Interface mutations in a minibinder against OHCU decarboxylase

The target was 2-oxo-4-hydroxy-4-carboxy-5-ureidoimidazoline (OHCU) decarboxylase from Betaproteobacteria. The site was a largely helical surface where alanine, valine and methionine side chains lie among polar residues. All structures and statements about binding here come from computation, not experiment.

Target sequence: MNSLSLSQINAASAAEFSRTFGAVYEHSSWIAERAFSMKPAKGFASRAELHAALVATVQSATESQKLTLLNAHPELAGKEAAAGALTAESTAEQASAGLTAMSAADVSQLRELNAQYRQKFGFPFIIAVRNNTQSAIFGAIKSRLTNSQAMEMNNALMQVGEIARLRLLDLVGDEQPSPPQPSP

Starting binder, 63 residues: NELAERYQKKFIKAFIKYAKSKYFEAVMLFQYFQSVVISKNIPDEEKERLFDKFLEELEKLVQ

Predicted complex (target, then binder):
């Protein structure tokens, strides 16, 4: 268990910060670099504030940057997983949802739904798999296939930020707010 | 646009401060805020009113 404290994070140089958090978003180290510039003068007060800076960077980005970020993500149970080409974080996440143990029929169905999703929206289906069962994932992609392009852009970016939040739970120890001091 | 830039800085600071346990709600507000930022059909006076409202709603999420 090698999580960093907020004090260590707040003392980090720009280079150290980017090295630590650059992989939180798939192949998108620029997000950590920009989030560093949003650090308050007193530092981030919590893991949630650090996460919020990362999310704000993404939400403020150009549409082109948002699409590039979305398209950097692998498909669930896709060719990257079959070829062993996922990042360590993505491998662990898909394994935790049981996606590596699916029946051949379920893999085929998920890949077909992924292809329909990508064809309709121009980016892969993205969901934070640590929060979901296989049944929930199938339900989600079927439901989200019915949404508009604009709605799915927003939904996908929300899920990317939730994936980042879950990865931060592994990287960062959260500091509790100081309680009111009781009188001695 | 100077108005939008000023409010974007304000909104980001508030978002970082107030988005704690209400992630999905806070991001939805940010997405609405951004839709107003990029709109060509909303006059600046109305944009300012909406920006102030989004900041108020964001602060309420702490509760």
């Amino acid at each position: 268990m090698n999580s960093l404290s907020l004090s260590q994070i707040n003392a980090a140089s720009a280079a150290e910060f980017s090295r630590t958090f650059g992989a939180v978003y798939e192949h998108s180290s620029w997000i950590a670099e920009r989030a560093f510039s949003m650090k308050p003068a007193k530092g981030f007060a919590s893991r949630a504030e650090l996460h919020a800076a990362l999310v704000a960077t993404v939400q403020s980005a150009t549409e082109s940057q948002k699409l590039t970020l979305l398209n950097a993500h692998p498909e669930l149970a896709g060719k990257e997983a079959a070829a062993g080409a996922l990042t360590a974080e993505s491998t662990a996440e898909q394994a935790s949802a049981g996606l590596t143990a699916m029946s051949a029929a379920d893999v085929s169905q998920l890949r077909e739904l992924n292809a329909q999703y990508r064809q309709k929206f121009g980016f892969p289906f993205i969901i934070a798999v640590r929060n979901n069962t296989q049944s929930a994932i199938f339900g989600a992609i079927k439901s989200r296939l019915t949404n508009s392009q604009a709605m799915e852009m927003n939904n996908a970016l929300m899920q990317v930020g939730e994936i980042a939040r879950l990865r931060l739970l592994d990287l960062v120890g959260d500091e509790q707010p100081s309680p009111p001091q009781p009188s001695p | 646009n100077e108005l939008a830039e000023r409010y974007q800085k304000k909104f980001i600071k508030a978002f970082i401060k107030y988005a704690k346990s209400k992630y999905f709600e806070a991001v939805m507000l940010f997405q609405y805020f951004q839709s107003v930022v990029i709109s060509k059909n909303i006059p600046d006076e109305e944009k300012e009113r909406l920006f102030d409202k989004f900041l108020e709603e964001l602060e309420k999420l702490v509760q």

In the starting model, binder helix 1 placed Ile12, Phe15 and Ile16 around target Ala52 and Ala56. Helix 2 contributed Tyr23, Phe24, Val27, Met28, Phe30 and Gln31, mostly around target Met158. Each step mutated the parent sequence, meaning the best binder so far, and was compared with it.

Step 1. Y23I/F30L was predicted to bind far worse, and no reliable complex was modelled. Binder Tyr23 had lain against target His51, Val55, Met158, Gly161 and Glu162, hydrogen bonding to the backbone of Met158 and Glu162, while binder Phe30 had covered target Ala56 and Gln59. Smaller aliphatic groups may not replace these broad rings, although the two effects were not separated.

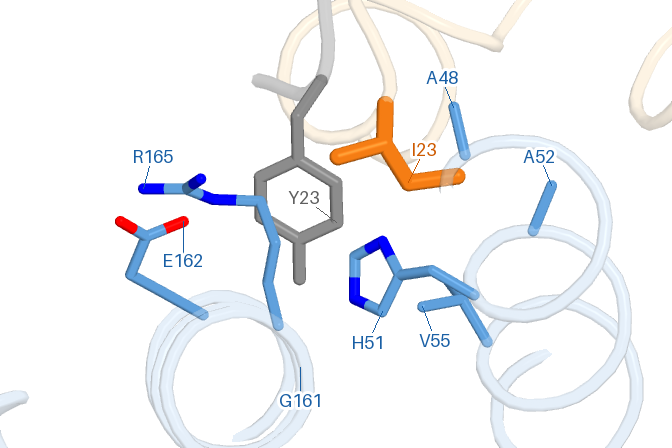
Y23I overlaid on the parent pose near target His51, Val55 and Glu162, with the old side chain gray, the new one orange and target residues blue. The close-ups each come from a single predicted structure, whose polar contacts are dashed; the text follows the consensus of the predictions, so the two can differ.

Step 2. K22N/Y23F/I38V was also predicted to bind far worse, with its placement uncertain. Phenylalanine kept the ring at binder position 23 but lacked the hydrogen-bonding hydroxyl. Neither Lys22 in the binder's loop nor Ile38 in helix 2 had touched the target consistently, and no single mutation could be blamed.

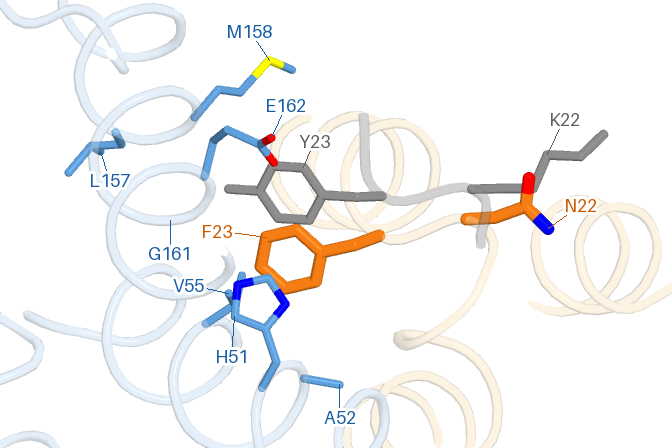
Y23F and K22N overlaid on the parent pose near target His51, Val55 and Met158.

Step 3. For Y23Q/F24M/F30N, predicted binding was far worse and no dependable pose emerged. Three rings left helix 2, including Phe24, which had rested on target Met158 and Glu162. The polar amides were probably poor substitutes for aromatic packing.

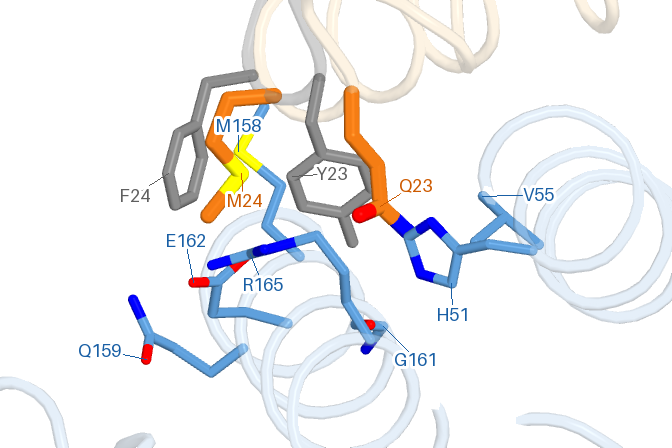
Y23Q and F24M overlaid on the parent pose near target His51, Met158 and Glu162.

Step 4. I16N/Y23V was predicted to bind far worse and could not be placed reliably. Binder Ile16 had contacted target Met38, Glu49, Ala52 and Ala53. A polar group on this mostly nonpolar patch, together with a much shorter residue 23, plausibly loosened both helices.

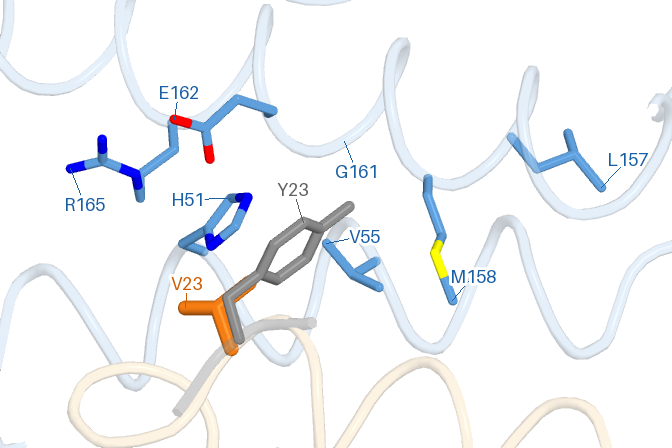
Y23V overlaid on the parent pose near target His51, Val55 and Met158.

Step 5. S21K/K22N/I38V gave far worse predicted binding, without a well-defined complex. None of the replaced binder residues, including Ser21 at the end of helix 1, had made a persistent target contact, so the contacts did not explain the result.

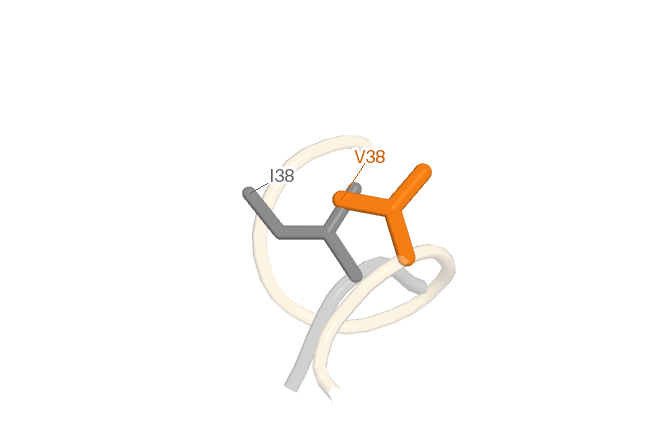
I38V, with no target residue near enough to be drawn.

Step 6. K22N/Y23F/Y32R was predicted to bind far better and became the parent sequence. Binder Phe23 stayed against target His51 and Val55 but lost the tyrosine's other contacts and hydrogen bonds, and binder Ile16 lost target Met38. Binder positions 22 and 32 had no consistent target contact before or after, leaving the gain unexplained. Step 2 had carried the same K22N/Y23F pair with I38V instead of Y32R, so the accompanying mutation mattered. Arginine may suit a position outside the interface, but it was never tested alone.

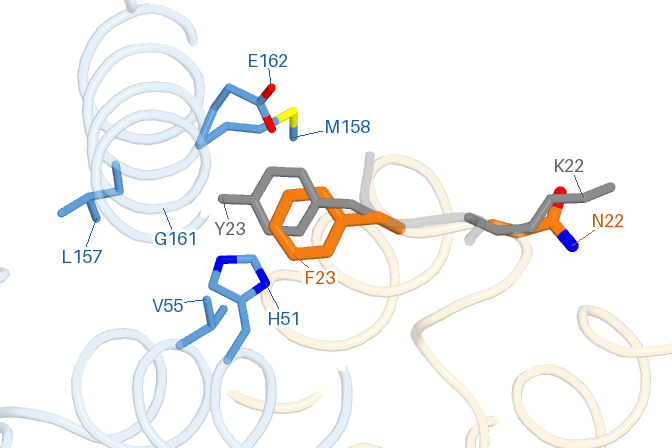
Y23F and K22N with target His51, Val55, Met158 and Glu162.

Step 7. F15L/I16L/F24W was predicted to bind far worse than the new parent, and its pose was unresolved. Binder Phe15 had covered target Ala52, Val55 and Ala56, with binder Ile16 alongside, and binder Phe24 had met target Met158. The leucines may have fitted the alanine-rich surface less closely, or tryptophan may have been too bulky.

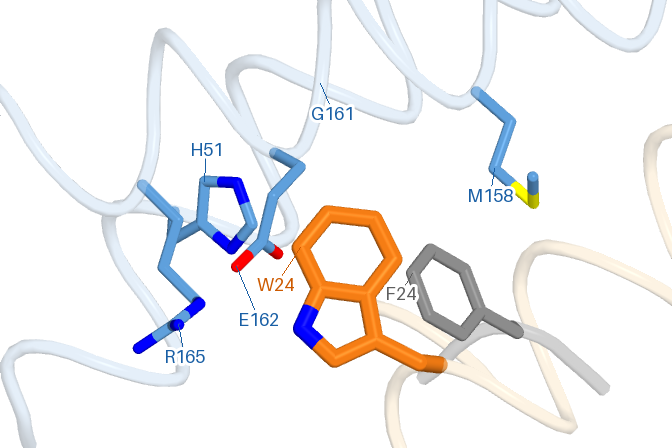
F24W with target Met158, Glu162 and Arg165.

Step 8. With I16E/V27I, the binder was predicted to bind far worse and had no trustworthy placement. Binder Ile16 had touched target Glu49, Ala52 and Ala53, so glutamate there would face a like charge and two methyl groups. Binder Val27 had met target Gln59 and Met158, where a larger residue might have added crowding.

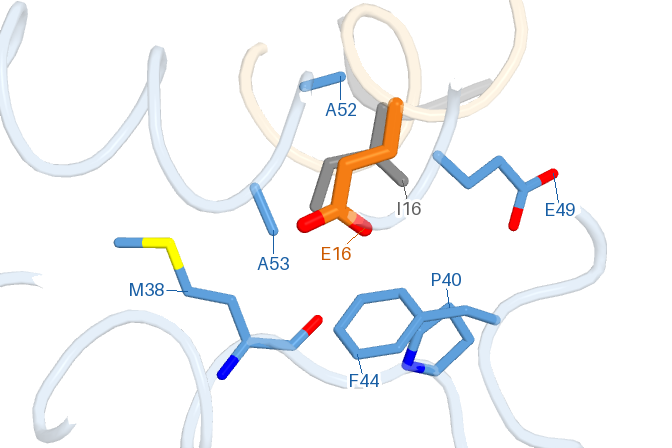
I16E overlaid on the parent pose near target Glu49, Ala52 and Ala53.

Step 9. I16L/F30I was predicted to bind far worse, again without a reliable complex. Both mutations preserved hydrophobicity, which suggested that shape mattered too. Leucine moved the branch point of binder residue 16, and isoleucine removed the ring that had spanned target Ala56, Gln59 and Ser60.

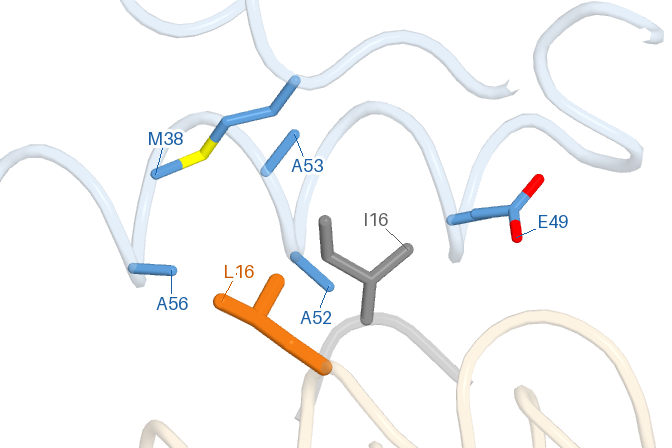
I16L with target Met38, Glu49, Ala52 and Ala53.

Step 10. Q8R/I16L/F23Y led to far worse predicted binding and an uncertain pose. Gln8 in binder helix 1 had only grazed target Ser60, whereas binder Ile16 and Phe23 had sat within the interface. Every variant containing I16L fared badly, but the added charge or the restored hydroxyl could also have contributed here.

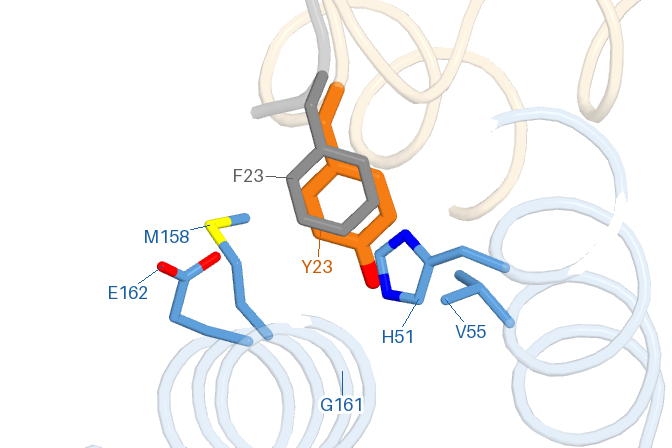
F23Y overlaid on the parent pose near target His51, Val55 and Met158.

Step 11. F15I/F23V/Q34M was predicted to bind far worse and found no clear position on the target. Binder Phe15 and Phe23 had both contacted target Val55, which smaller branched residues would probably cover less fully. Gln34 in binder helix 2 had lain against target Gln59 and Ser60, polar partners that may suit methionine less.

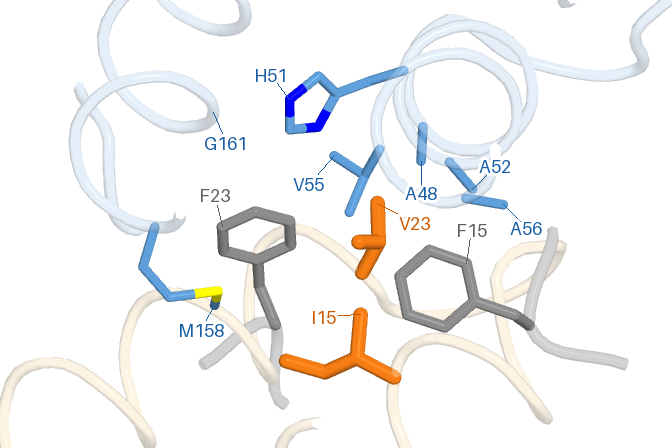
F23V and F15I with target His51, Ala52, Val55 and Ala56.

Step 12. I16E/Q31Y was predicted to bind far worse, in a different pose. Binder Glu16 formed a salt bridge with target Lys66 in place of the isoleucine's packing around target Ala52. Binder Tyr31 met target His51 and Met158, whereas Gln31 had hydrogen bonded to the backbone of target Asn154. The new contacts apparently did not make up for the original arrangement.

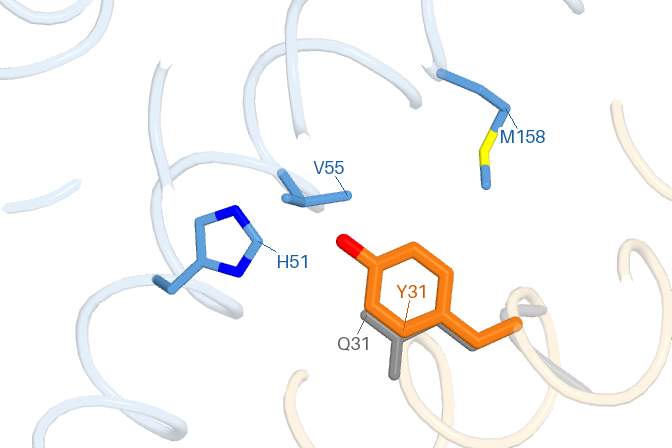
Q31Y with target His51, Val55 and Met158, the parent binder overlaid on the new pose.

Step 13. K20A/I38V was predicted to bind better and was carried forward in the parent sequence. Lys20 in binder helix 1 had leaned on target Ala48, which Ala20 only brushed, and binder position 38 remained without a regular partner. Alanine favors helices and may have steadied this one, although its effect was not isolated. I38V, also present in steps 2 and 5, was evidently tolerable in this background.

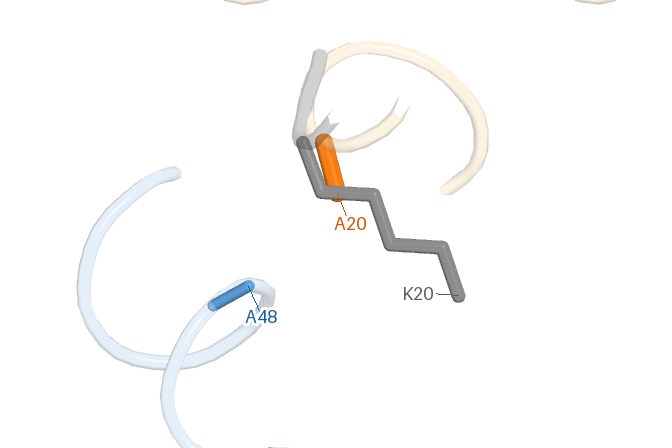
K20A with target Ala48.

Step 14. For Q8T/I12S/F30I, predicted binding was far worse and the complex was poorly defined. Binder Gln8 had been peripheral, but binder Ile12 had contacted target Met38 and Ala56. A small polar serine, combined with loss of the binder's Phe30 ring, probably stripped nonpolar cover from target Ala56.

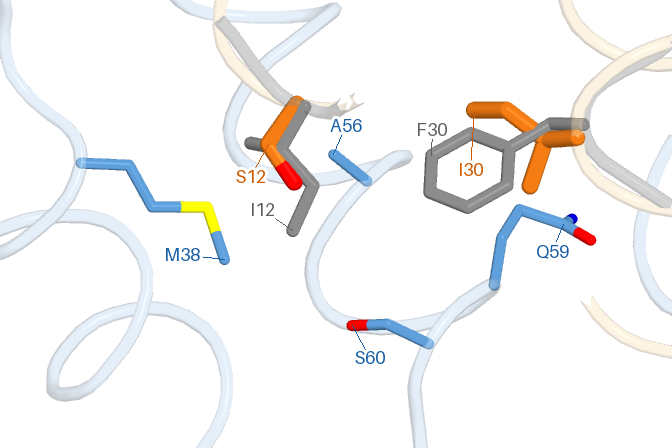
F30I and I12S overlaid on the parent pose near target Met38, Ala56, Gln59 and Ser60.

Step 15. F30W/Q34S was predicted to bind far worse. Binder Trp30 still reached target Ala56 and Gln59, but both mutated positions lost target Ser60. Binder Phe23 gained target Gly161, while binder Ile12 lost target Met38 and Ala56. The larger ring may have pushed helix 1 away, though shortening residue 34 could also have mattered.

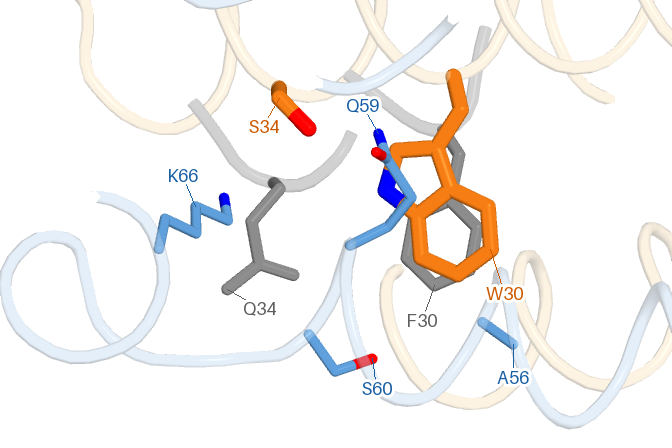
F30W and Q34S with target Ala56, Gln59, Ser60 and Lys66.

Step 16. Q8R/I12R was predicted to bind far worse. Binder Arg8 lost the glutamine's marginal contact with target Ser60. Binder Arg12 merely skimmed that serine, giving up the isoleucine's contacts with target Met38 and Ala56. A long, charged side chain probably suited that nonpolar patch poorly.

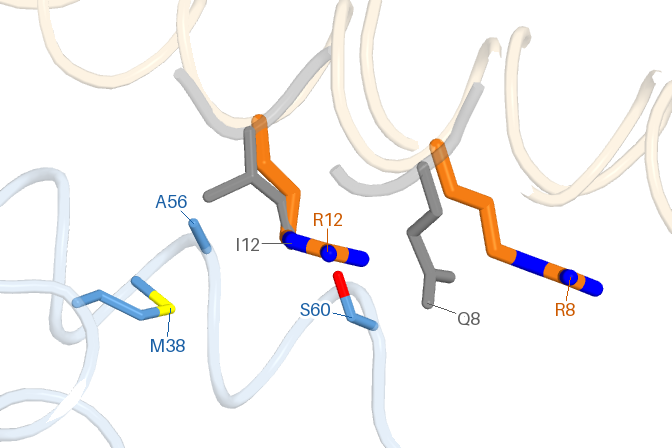
I12R and Q8R with target Met38, Ala56 and Ser60.

The best design came from step 13 and carried K20A/K22N/Y23F/Y32R/I38V. It was predicted to bind far better than the starting binder, and its interface was modelled with confidence.

Final sequence: NELAERYQKKFIKAFIKYAASNFFEAVMLFQRFQSVVVSKNIPDEEKERLFDKFLEELEKLVQ

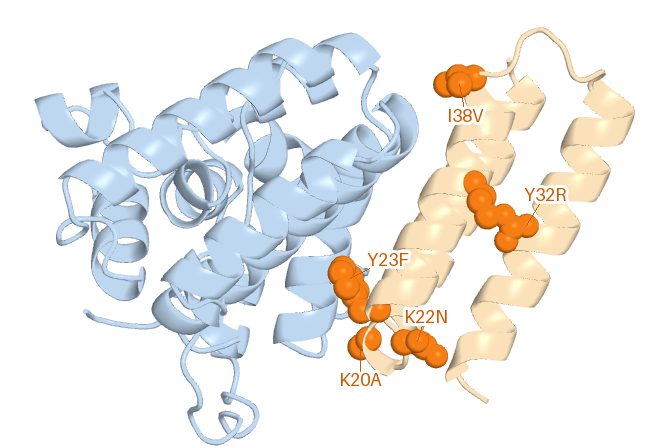
The whole final complex, with the target pale blue, the binder pale orange and side chains that differ from the start as orange spheres.

The predictions favored closely fitted hydrophobic side chains along the target helix running through His51 to Ser60. On binder helix 1, these were the branched Ile12 and Ile16 against target Met38 and nearby alanines, and the Phe15 ring over target Ala52, Val55 and Ala56. On binder helix 2, Phe23 covered target His51 and Val55, Phe30 spanned target Ala56, Gln59 and Ser60, and Phe24 and Val27 met target Met158. Binder glutamines served the polar edges, Gln31 bonding to the backbone of target Asn154 and Gln34 touching target Ser60.

The predictions disfavored variants with polar or charged residues at binder positions 12 and 16, leucine at 16, nonaromatic residues at 15, 23 or 30, or tryptophan at 24 or 30. Because mutations always came in groups, these preferences remain inferences. Both improvements kept the nonpolar side chains and aromatic rings of the interface, and made most of their changes at or beyond its rim.